Scientist: The target is S-adenosylmethionine decarboxylase proenzyme: MQAKIWNHSEWIKETQSKKLRQFFDEVLDKCGFHILDVTEHHFKPQGYTCLYLLSESHFAIHTFPEYGKSYIELSSCNMEYYKRFIELIKDL

The starting design is a 75-residue minibinder: GRGRDRGEEKRYIIKVELEPIGEAPFAHRLTVIALDADGNPVLTLTLDVRDAKTPVQLFKRAAELQKRAIEVLNQ

In silico complex, binder last:
């Protein structure tokens, strides 16, 4: 039986890495996700990539401050946590 | 690129696609696609994962493939 994986990606307006980390670290925890590892890179002259390894999921942030937007993507095999994530980010 | 050439770094979106292969629950083809700012694919890495028994094993492989893509792009 194949595991179902739900995927969501969107562009959002926030580009400050500190604000994004504070917000998404809290959102992921509230959803029930367990963060196992975080890989970050700060680009020159600007831009930030953050890759989260979660126990049942993958989440990523890619910022483009020069365009005033950031890309996020969540893939998860946990439908309940995934649905909570979608609800919590509606106001971004 | 050379060290001095890295004063301006290109930014990429690193997408991860997971496609089921076979009947095992976490057997997936992982495809990591790096897109430039215009949405053009500039690097595609693919890995068939057939031995993952848990979600974390699968997503660890995905994270490793994403890190590899970043390493290749930063050469």
């Amino acid at each position: 039986m194949q595991a179902k994986i739900w995927n969501h990606s969107e562009w959002i307006k926030e580009t400050q890495s500190k604000k994004l980390r504070q917000f998404f670290d809290e959102v992921l925890d509230k959803c029930g996700f367990h963060i196992l590892d975080v890989t970050e890179h700060h680009f020159k002259p600007q831009g930030y990539t953050c890759l989260y390894l979660l126990s049942e999921s993958h989440f990523a942030i890619h910022t483009f401050p020069e365009y005033g937007k950031s890309y996020i993507e969540l893939s998860s095999c946990n439908m309940e946590y995934y649905k909570r994530f979608i609800e919590l980010i509606k106001d971004l | 690129g050379r060290g001095r050439d890295r004063g301006e770094e290109k930014r990429y979106i690193i997408k991860v696609e997971l496609e089921p292969i076979g009947e095992a629950p976490f057997a997936h083809r992982l495809t990591v696609i790096a897109l430039d700012a215009d949405g053009n694919p500039v690097l595609t890495l693919t890995l068939d994962v057939r031995d993952a028994k848990t979600p974390v094993q699968l997503f660890k492989r995905a994270a490793e493939l994403q890190k590899r893509a970043i390493e290749v792009l930063n050469q």

Colleague: All the structures are computed models, and the binding outcomes are predicted from them rather than measured.

Scientist: The first candidate has alanine in place of Lys60, a binder helix residue that rests against the target's Leu53. What's your verdict: a help, a hindrance, or neither for binding?

Colleague: Neither, by the prediction, so the starting sequence remains the working design. Alanine still reaches Leu53, which suggests that lysine's length and charge add little beside this nonpolar side chain.

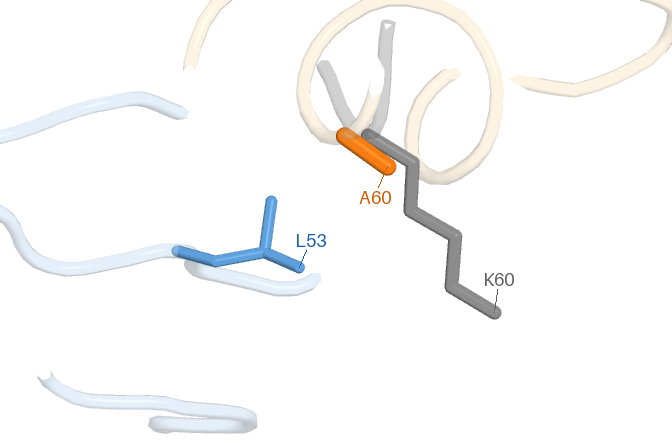
Alanine (orange) in place of the binder's Lys60 (gray), with the target's Leu53 in blue. Dashes in these pictures mark polar contacts in a single prediction; the text counts only contacts that most of the models share.

Scientist: Glu23, in a binder loop, only grazes the target's Met1 and Gln2. If a candidate with aspartate in its place were built, would it beat the working design?

Colleague: Probably not; they're predicted to be even, so glutamate stays. Asp23 makes a backbone-to-backbone hydrogen bond with Met1, but a bond to the very end of the target chain may be worth little.

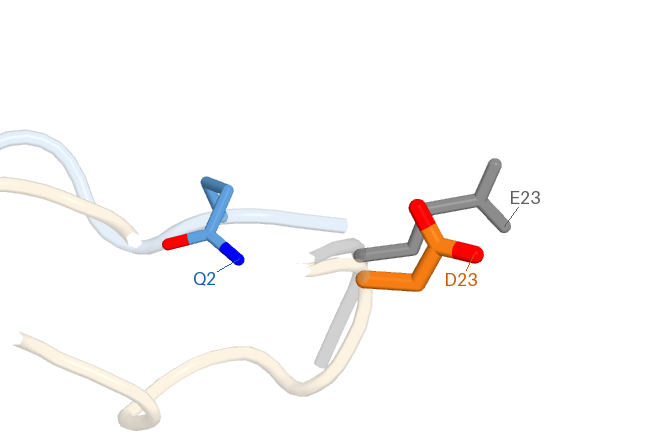
Aspartate in place of the binder's Glu23, near the target's Gln2.

Scientist: Ala63 on the binder helix has no steady contact with the target. What affinity change is expected with isoleucine in its place?

Colleague: A predicted increase, and this becomes the working design. Ile63 nestles against the target's Leu51, Leu53 and His58, probably covering a largely nonpolar patch of sheet that alanine leaves open. That seems to outweigh the losses elsewhere: binder Lys15 gives up its hydrogen bond to target Tyr71 and salt bridge to target Glu73, and binder Val56 loses its backbone hydrogen bond with target Ser55.

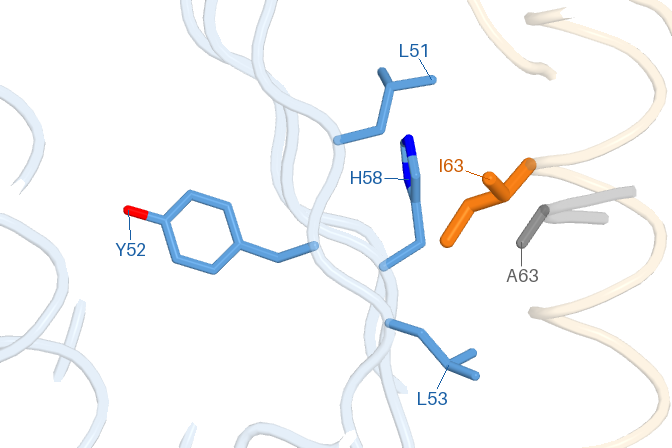
Isoleucine in place of the binder's Ala63, with the target's Leu51, Tyr52, Leu53 and His58.

Scientist: Farther along the binder helix, Asn74 just brushes the target's Phe43. Assess whether arginine in place of Asn74 damages binding.

Colleague: It does; predicted binding suffers badly, and the edit is dropped. The binder can no longer be placed on the target with confidence. Asparagine's faint contact doesn't explain so large an effect.

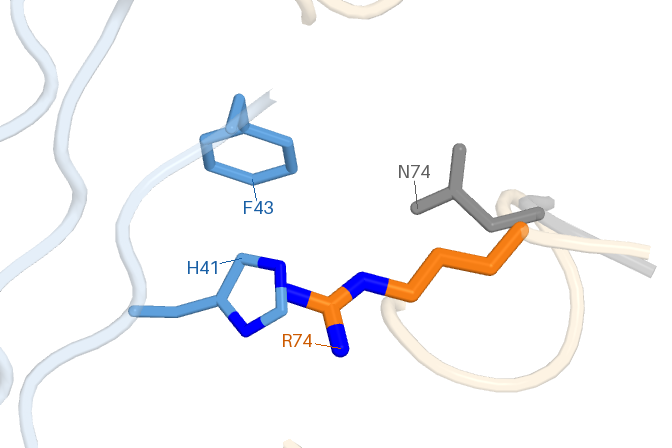
Arginine in place of the binder's Asn74, overlaid on the working design's pose beside the target's His41 and Phe43.

Scientist: Phe59 on the binder helix lies against the target's Ile5, Glu56, Ser57, His58 and Ser75. Is glutamate in its place likely to strengthen binding?

Colleague: No, it's predicted to weaken it greatly, so Phe59 stays. No reliable bound arrangement emerges. The likely trouble is that glutamate removes a broad ring surface and brings a negative charge close to the target's Glu56.

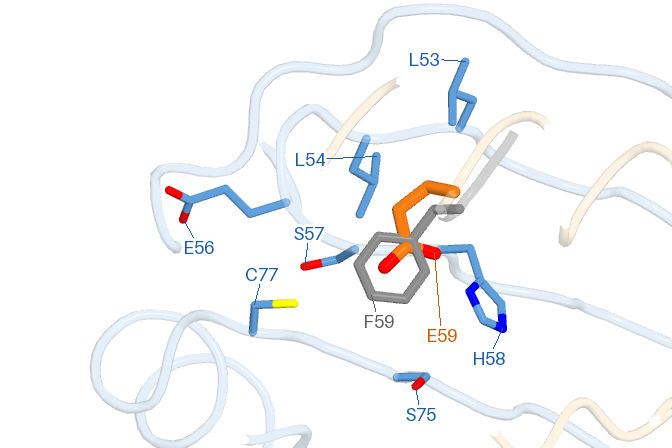
Glutamate in place of the binder's Phe59, among target residues including Glu56, Ser57, His58 and Ser75.

Scientist: Val16, on the binder's first strand, touches target His58, and its backbone hydrogen-bonds to target Glu73. With histidine in place of Val16, is the binder worse than the working design?

Colleague: No, it's expected to bind about the same, and valine is kept. His16 only skims the target's His58, Glu73 and Ser75, and binder Gln66 stops packing against His58. Those particular contacts apparently aren't decisive.

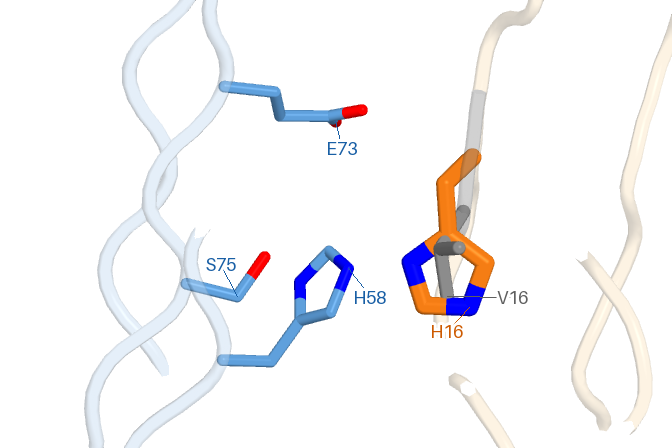
Histidine in place of the binder's Val16, with the target's His58, Glu73 and Ser75.

Scientist: On the same binder strand, Ile13 sits against the target's Trp11, Phe64 and Tyr71. Is alanine in place of Ile13 a help, a hindrance, or neither?

Colleague: A large help in the prediction, and it joins Ile63 in the working design. Ala13 touches the same aromatic residues, while the backbone of binder Ala37 gains a hydrogen bond to target Lys69. Isoleucine may be too bulky here, whereas a methyl group could let the binder settle closer and still offer the rings a nonpolar surface.

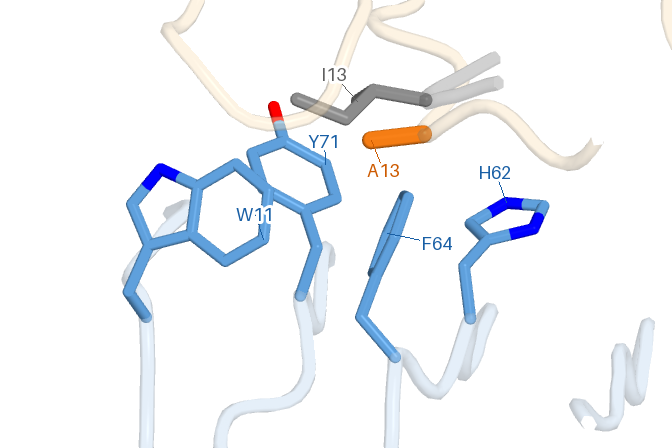
Alanine in place of the binder's Ile13, with the target's Trp11, His62, Phe64 and Tyr71.

Scientist: Ile70 on the binder helix leans on the target's Phe43. Assuming a candidate with glutamine in its place were built, would it outdo the working design?

Colleague: Probably not; they come out level in the models, and isoleucine remains. Gln70 trades the Phe43 contact for glancing ones with the target's Thr49 and His62, so that bit of nonpolar packing looks dispensable.

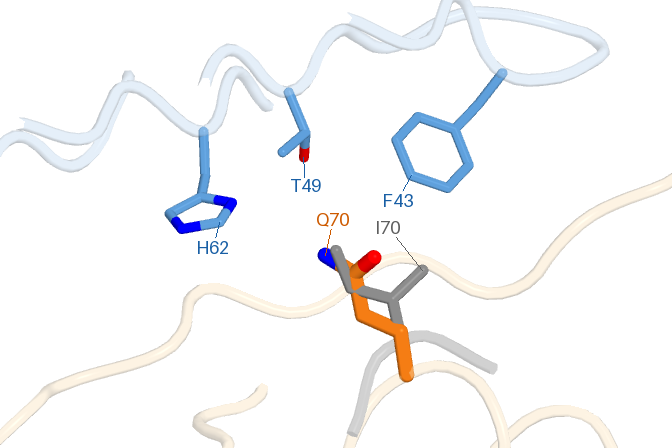
Glutamine in place of the binder's Ile70, with the target's Phe43, Thr49 and His62.

Scientist: Aspartate in place of binder Glu23 comes up again, now alongside Ala13 and Ile63. The loop glutamate still hardly meets the target's Met1 and Gln2. What is the expected affinity change?

Colleague: None to speak of is predicted, so the edit is left out. The backbone hydrogen bond with Met1 appears again, and again brings no evident benefit.

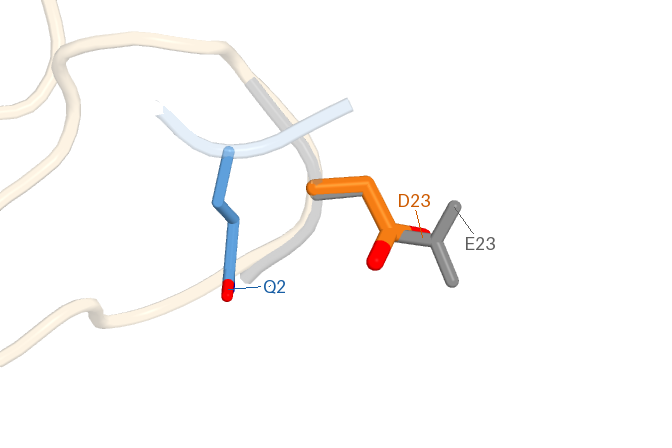
Aspartate in place of the binder's Glu23, beside the target's Gln2.

Scientist: Pro55, early in the binder helix, contacts the target's Glu56. Does alanine in place of Pro55 damage binding?

Colleague: It does; modelled binding suffers severely, and proline is retained. The prediction gives no trustworthy placement from which to read new contacts. Proline's ring restricts the backbone, so it may hold this end of the helix in a shape that fits the target.

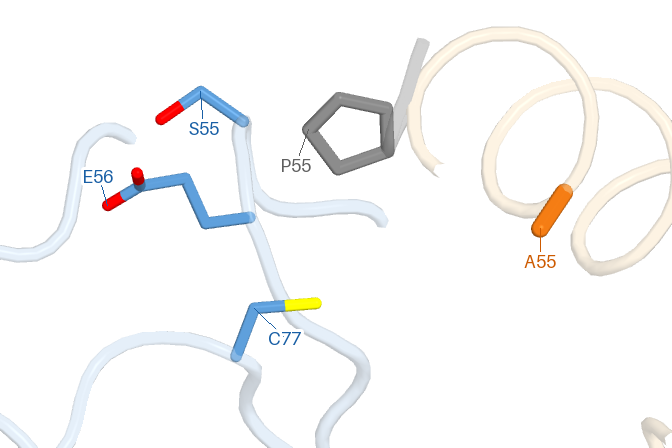
Alanine in place of the binder's Pro55, overlaid on the working design's pose near the target's Ser55, Glu56 and Cys77.

Scientist: Tyr12, in the loop before the binder's first strand, lightly touches the target's His62 and Phe64. Is phenylalanine in its place likely to strengthen binding?

Colleague: No, it's predicted to be neutral, and tyrosine stays. Phe12 meets target Phe43, and binder Val56 shifts from target Ser55 to Leu53. Meanwhile the binder's Arg11 and Ala13 lose their packing with the target's Gln46 and Trp11, respectively. Removing the hydroxyl seems merely to reshuffle contacts.

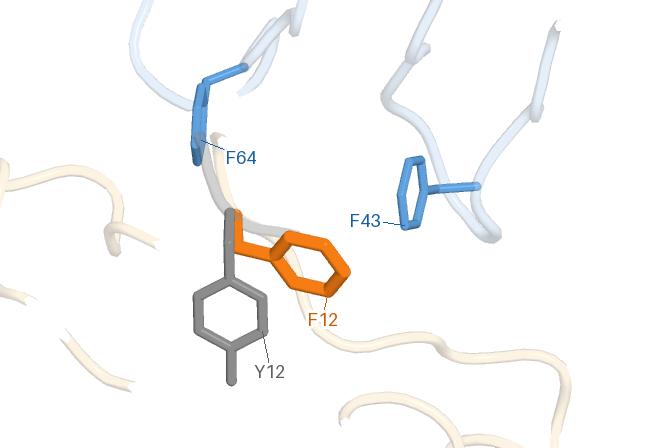
Phenylalanine in place of the binder's Tyr12, with the target's Phe43 and Phe64.

Scientist: Lys67 on the binder helix rests on the target's Thr39 and hydrogen-bonds to it. Is the binder worse with methionine in place of Lys67?

Colleague: No, computed binding is about the same, and the working design stands. Met67 lacks the hydrogen bond but touches both Thr39 and the target's Leu51, so added nonpolar contact may offset the polar loss.

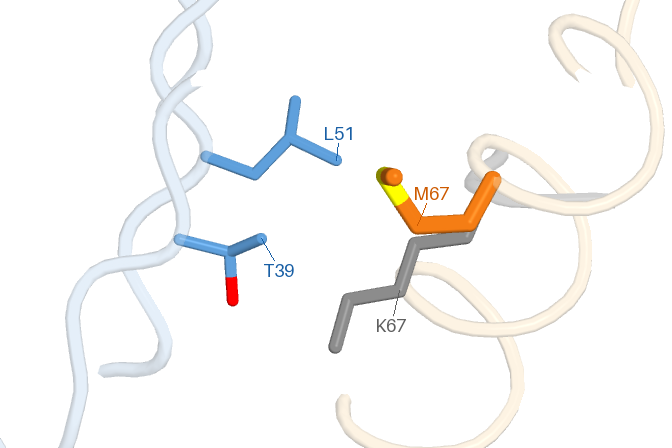
Methionine in place of the binder's Lys67, with the target's Thr39 and Leu51.

Scientist: The binder helix's Ile63 covers the target's Leu51, Leu53 and His58. Could you give me your verdict on valine in its place: help, hindrance, or neither?

Colleague: Neither, really, as modelled, so Ile63 carries on. Val63 keeps both leucines but loses His58. Binder Val56 regains its backbone hydrogen bond with target Ser55, and binder Phe59 picks up target Ser76. Reaching the leucines with a branched nonpolar group is probably what counts.

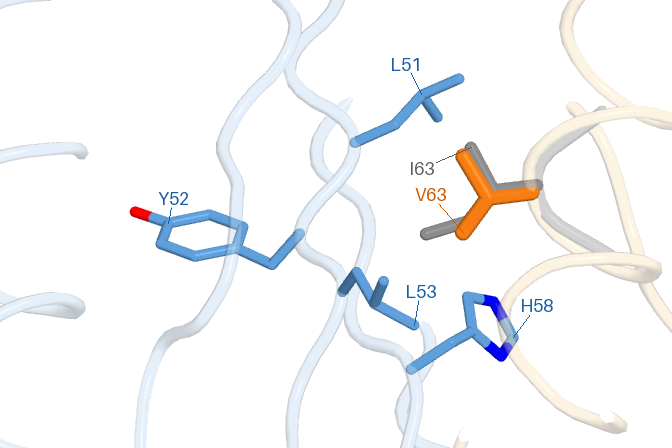
Valine in place of the binder's Ile63, with the target's Leu51, Tyr52, Leu53 and His58.

Scientist: Ile14, on the binder's first strand, lies against target His62. Would a candidate built with leucine in its place beat the working design?

Colleague: Probably not; a tie is predicted, and isoleucine is kept. Leu14 preserves the contact and adds a hydrogen bond from its backbone to His62. Binder Ala13 loses target Trp11, and binder Val56 moves from target Ser55 to Leu53. These similarly sized nonpolar residues seem interchangeable here.

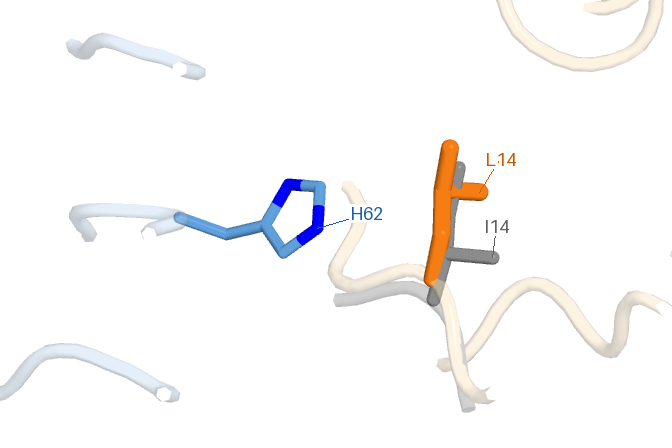
Leucine in place of the binder's Ile14, beside the target's His62.

Scientist: Its binder neighbour Lys15 makes only marginal contact with the target's Ser9, Tyr71 and Glu73. What affinity change do you expect from arginine in place of Lys15?

Colleague: Essentially none is predicted, so lysine remains. Arg15 also only grazes Tyr71 and Glu73. It keeps the positive charge without forming a steady salt bridge, which may be why nothing is gained.

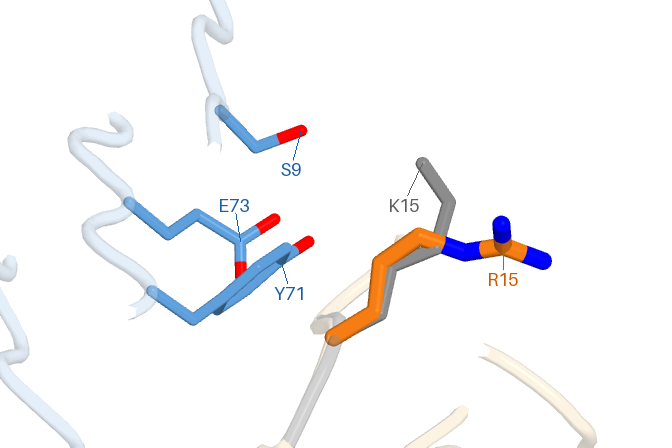
Arginine in place of the binder's Lys15, with the target's Ser9, Tyr71 and Glu73.

Scientist: Phe59 on the binder helix now touches the target's Ile5, Glu56, Ser57, His58, Ser75 and Cys77. Assess whether leucine in its place harms binding.

Colleague: It does; predicted binding suffers, and phenylalanine stays. Leu59 reaches only Glu56 and Ser57. Taken with the steeper drop for glutamate, this suggests that the site needs both nonpolar character and the breadth of a ring.

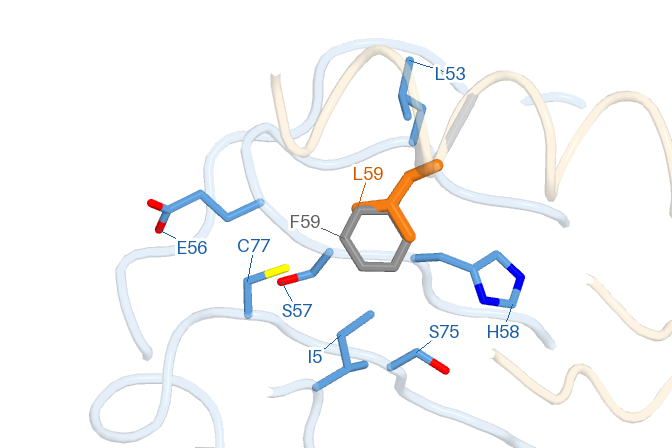
Leucine in place of the binder's Phe59, among target residues including Ile5, Glu56, Ser57, His58, Ser75 and Cys77.

Scientist: Leu18, on the binder's first strand, contacts the target's Ile5. Is tyrosine in place of Leu18 likely to strengthen binding?

Colleague: Yes, the prediction says so, and the edit enters the working design. Tyr18 keeps Ile5 and extends to target Ser75, so the longer aromatic side chain plausibly helps by bridging them. Elsewhere, binder Val56 gains target Leu53, binder Val16 loses target His58, and binder Lys67 loses its hydrogen bond to target Thr39.

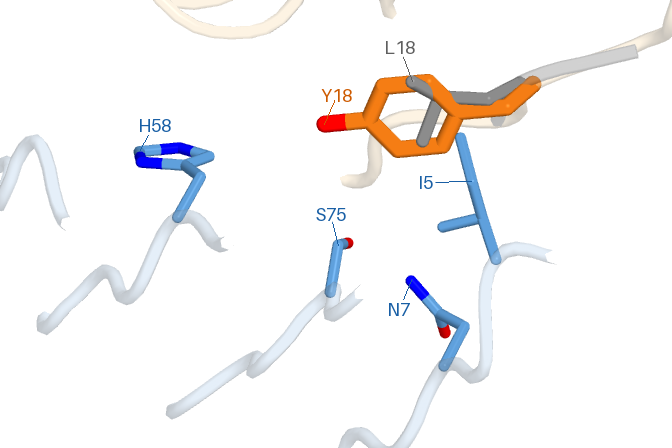
Tyrosine in place of the binder's Leu18, with the target's Ile5, Asn7, His58 and Ser75.

Scientist: The binder's loop residue Glu23 still only skirts the target's Met1 and Gln2. Does leucine in its place make a worse binder than the working design?

Colleague: No, it's predicted to bind about equally, and the edit isn't adopted. Leu23 brushes the same residues just as lightly. This side chain is probably too peripheral for its charge to matter.

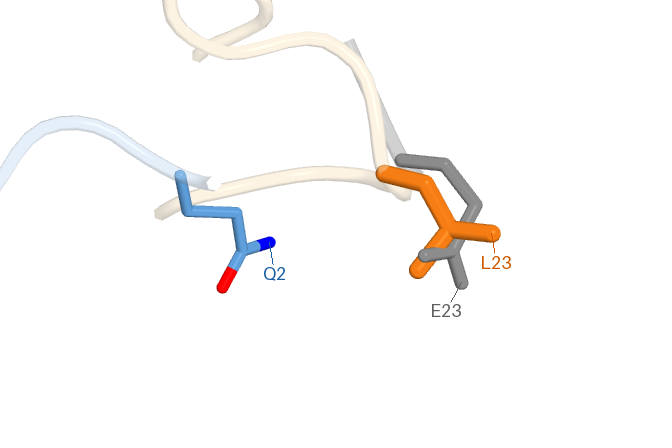
Leucine in place of the binder's Glu23, near the target's Gln2.

Scientist: Which design comes out best overall?

Colleague: The one with alanine in place of Ile13, tyrosine in place of Leu18 and isoleucine in place of Ala63. It is predicted to bind far better than the start, with a confidently modelled interface.

Its sequence is: GRGRDRGEEKRYAIKVEYEPIGEAPFAHRLTVIALDADGNPVLTLTLDVRDAKTPVQLFKRAIELQKRAIEVLNQ

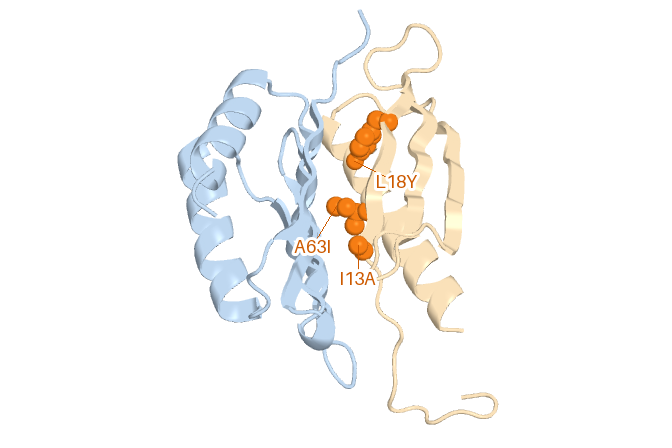
The whole final complex, with the target pale blue, the binder pale orange and the side chains that differ from the start as orange spheres.

Scientist: So what does this target want from a binder?

Colleague: The predictions favor largely nonpolar side chains sized to each patch. On the binder helix, that means phenylalanine at 59, spanning the target's Glu56, Ser57, His58, Ser75 and Cys77, and isoleucine or valine at 63, against the target's Leu51 and Leu53. On the binder's first strand, they favor a small alanine at 13, facing the target's Trp11, Phe64 and Tyr71, but a larger tyrosine at 18, reaching the target's Ile5 and Ser75.

Polar contacts flank these positions in the model, though no edit tests them directly. Binder Glu9 hydrogen-bonds to the target's His41 and Lys44, binder Arg11 forms a salt bridge with target Glu66, and the backbone of the binder's Gly22, Ala24 and Pro25 bonds to the target's Gln2 and Ala3.

Binder positions 12, 14, 15, 16, 23, 60, 67 and 70 tolerate the edits tried without predicted gain, even where a hydrogen bond is added. The predictions favor keeping proline at 55 and avoiding glutamate or leucine at 59, isoleucine's bulk at 13, a side chain as short as alanine at 63 and, for reasons the contacts leave open, arginine at 74.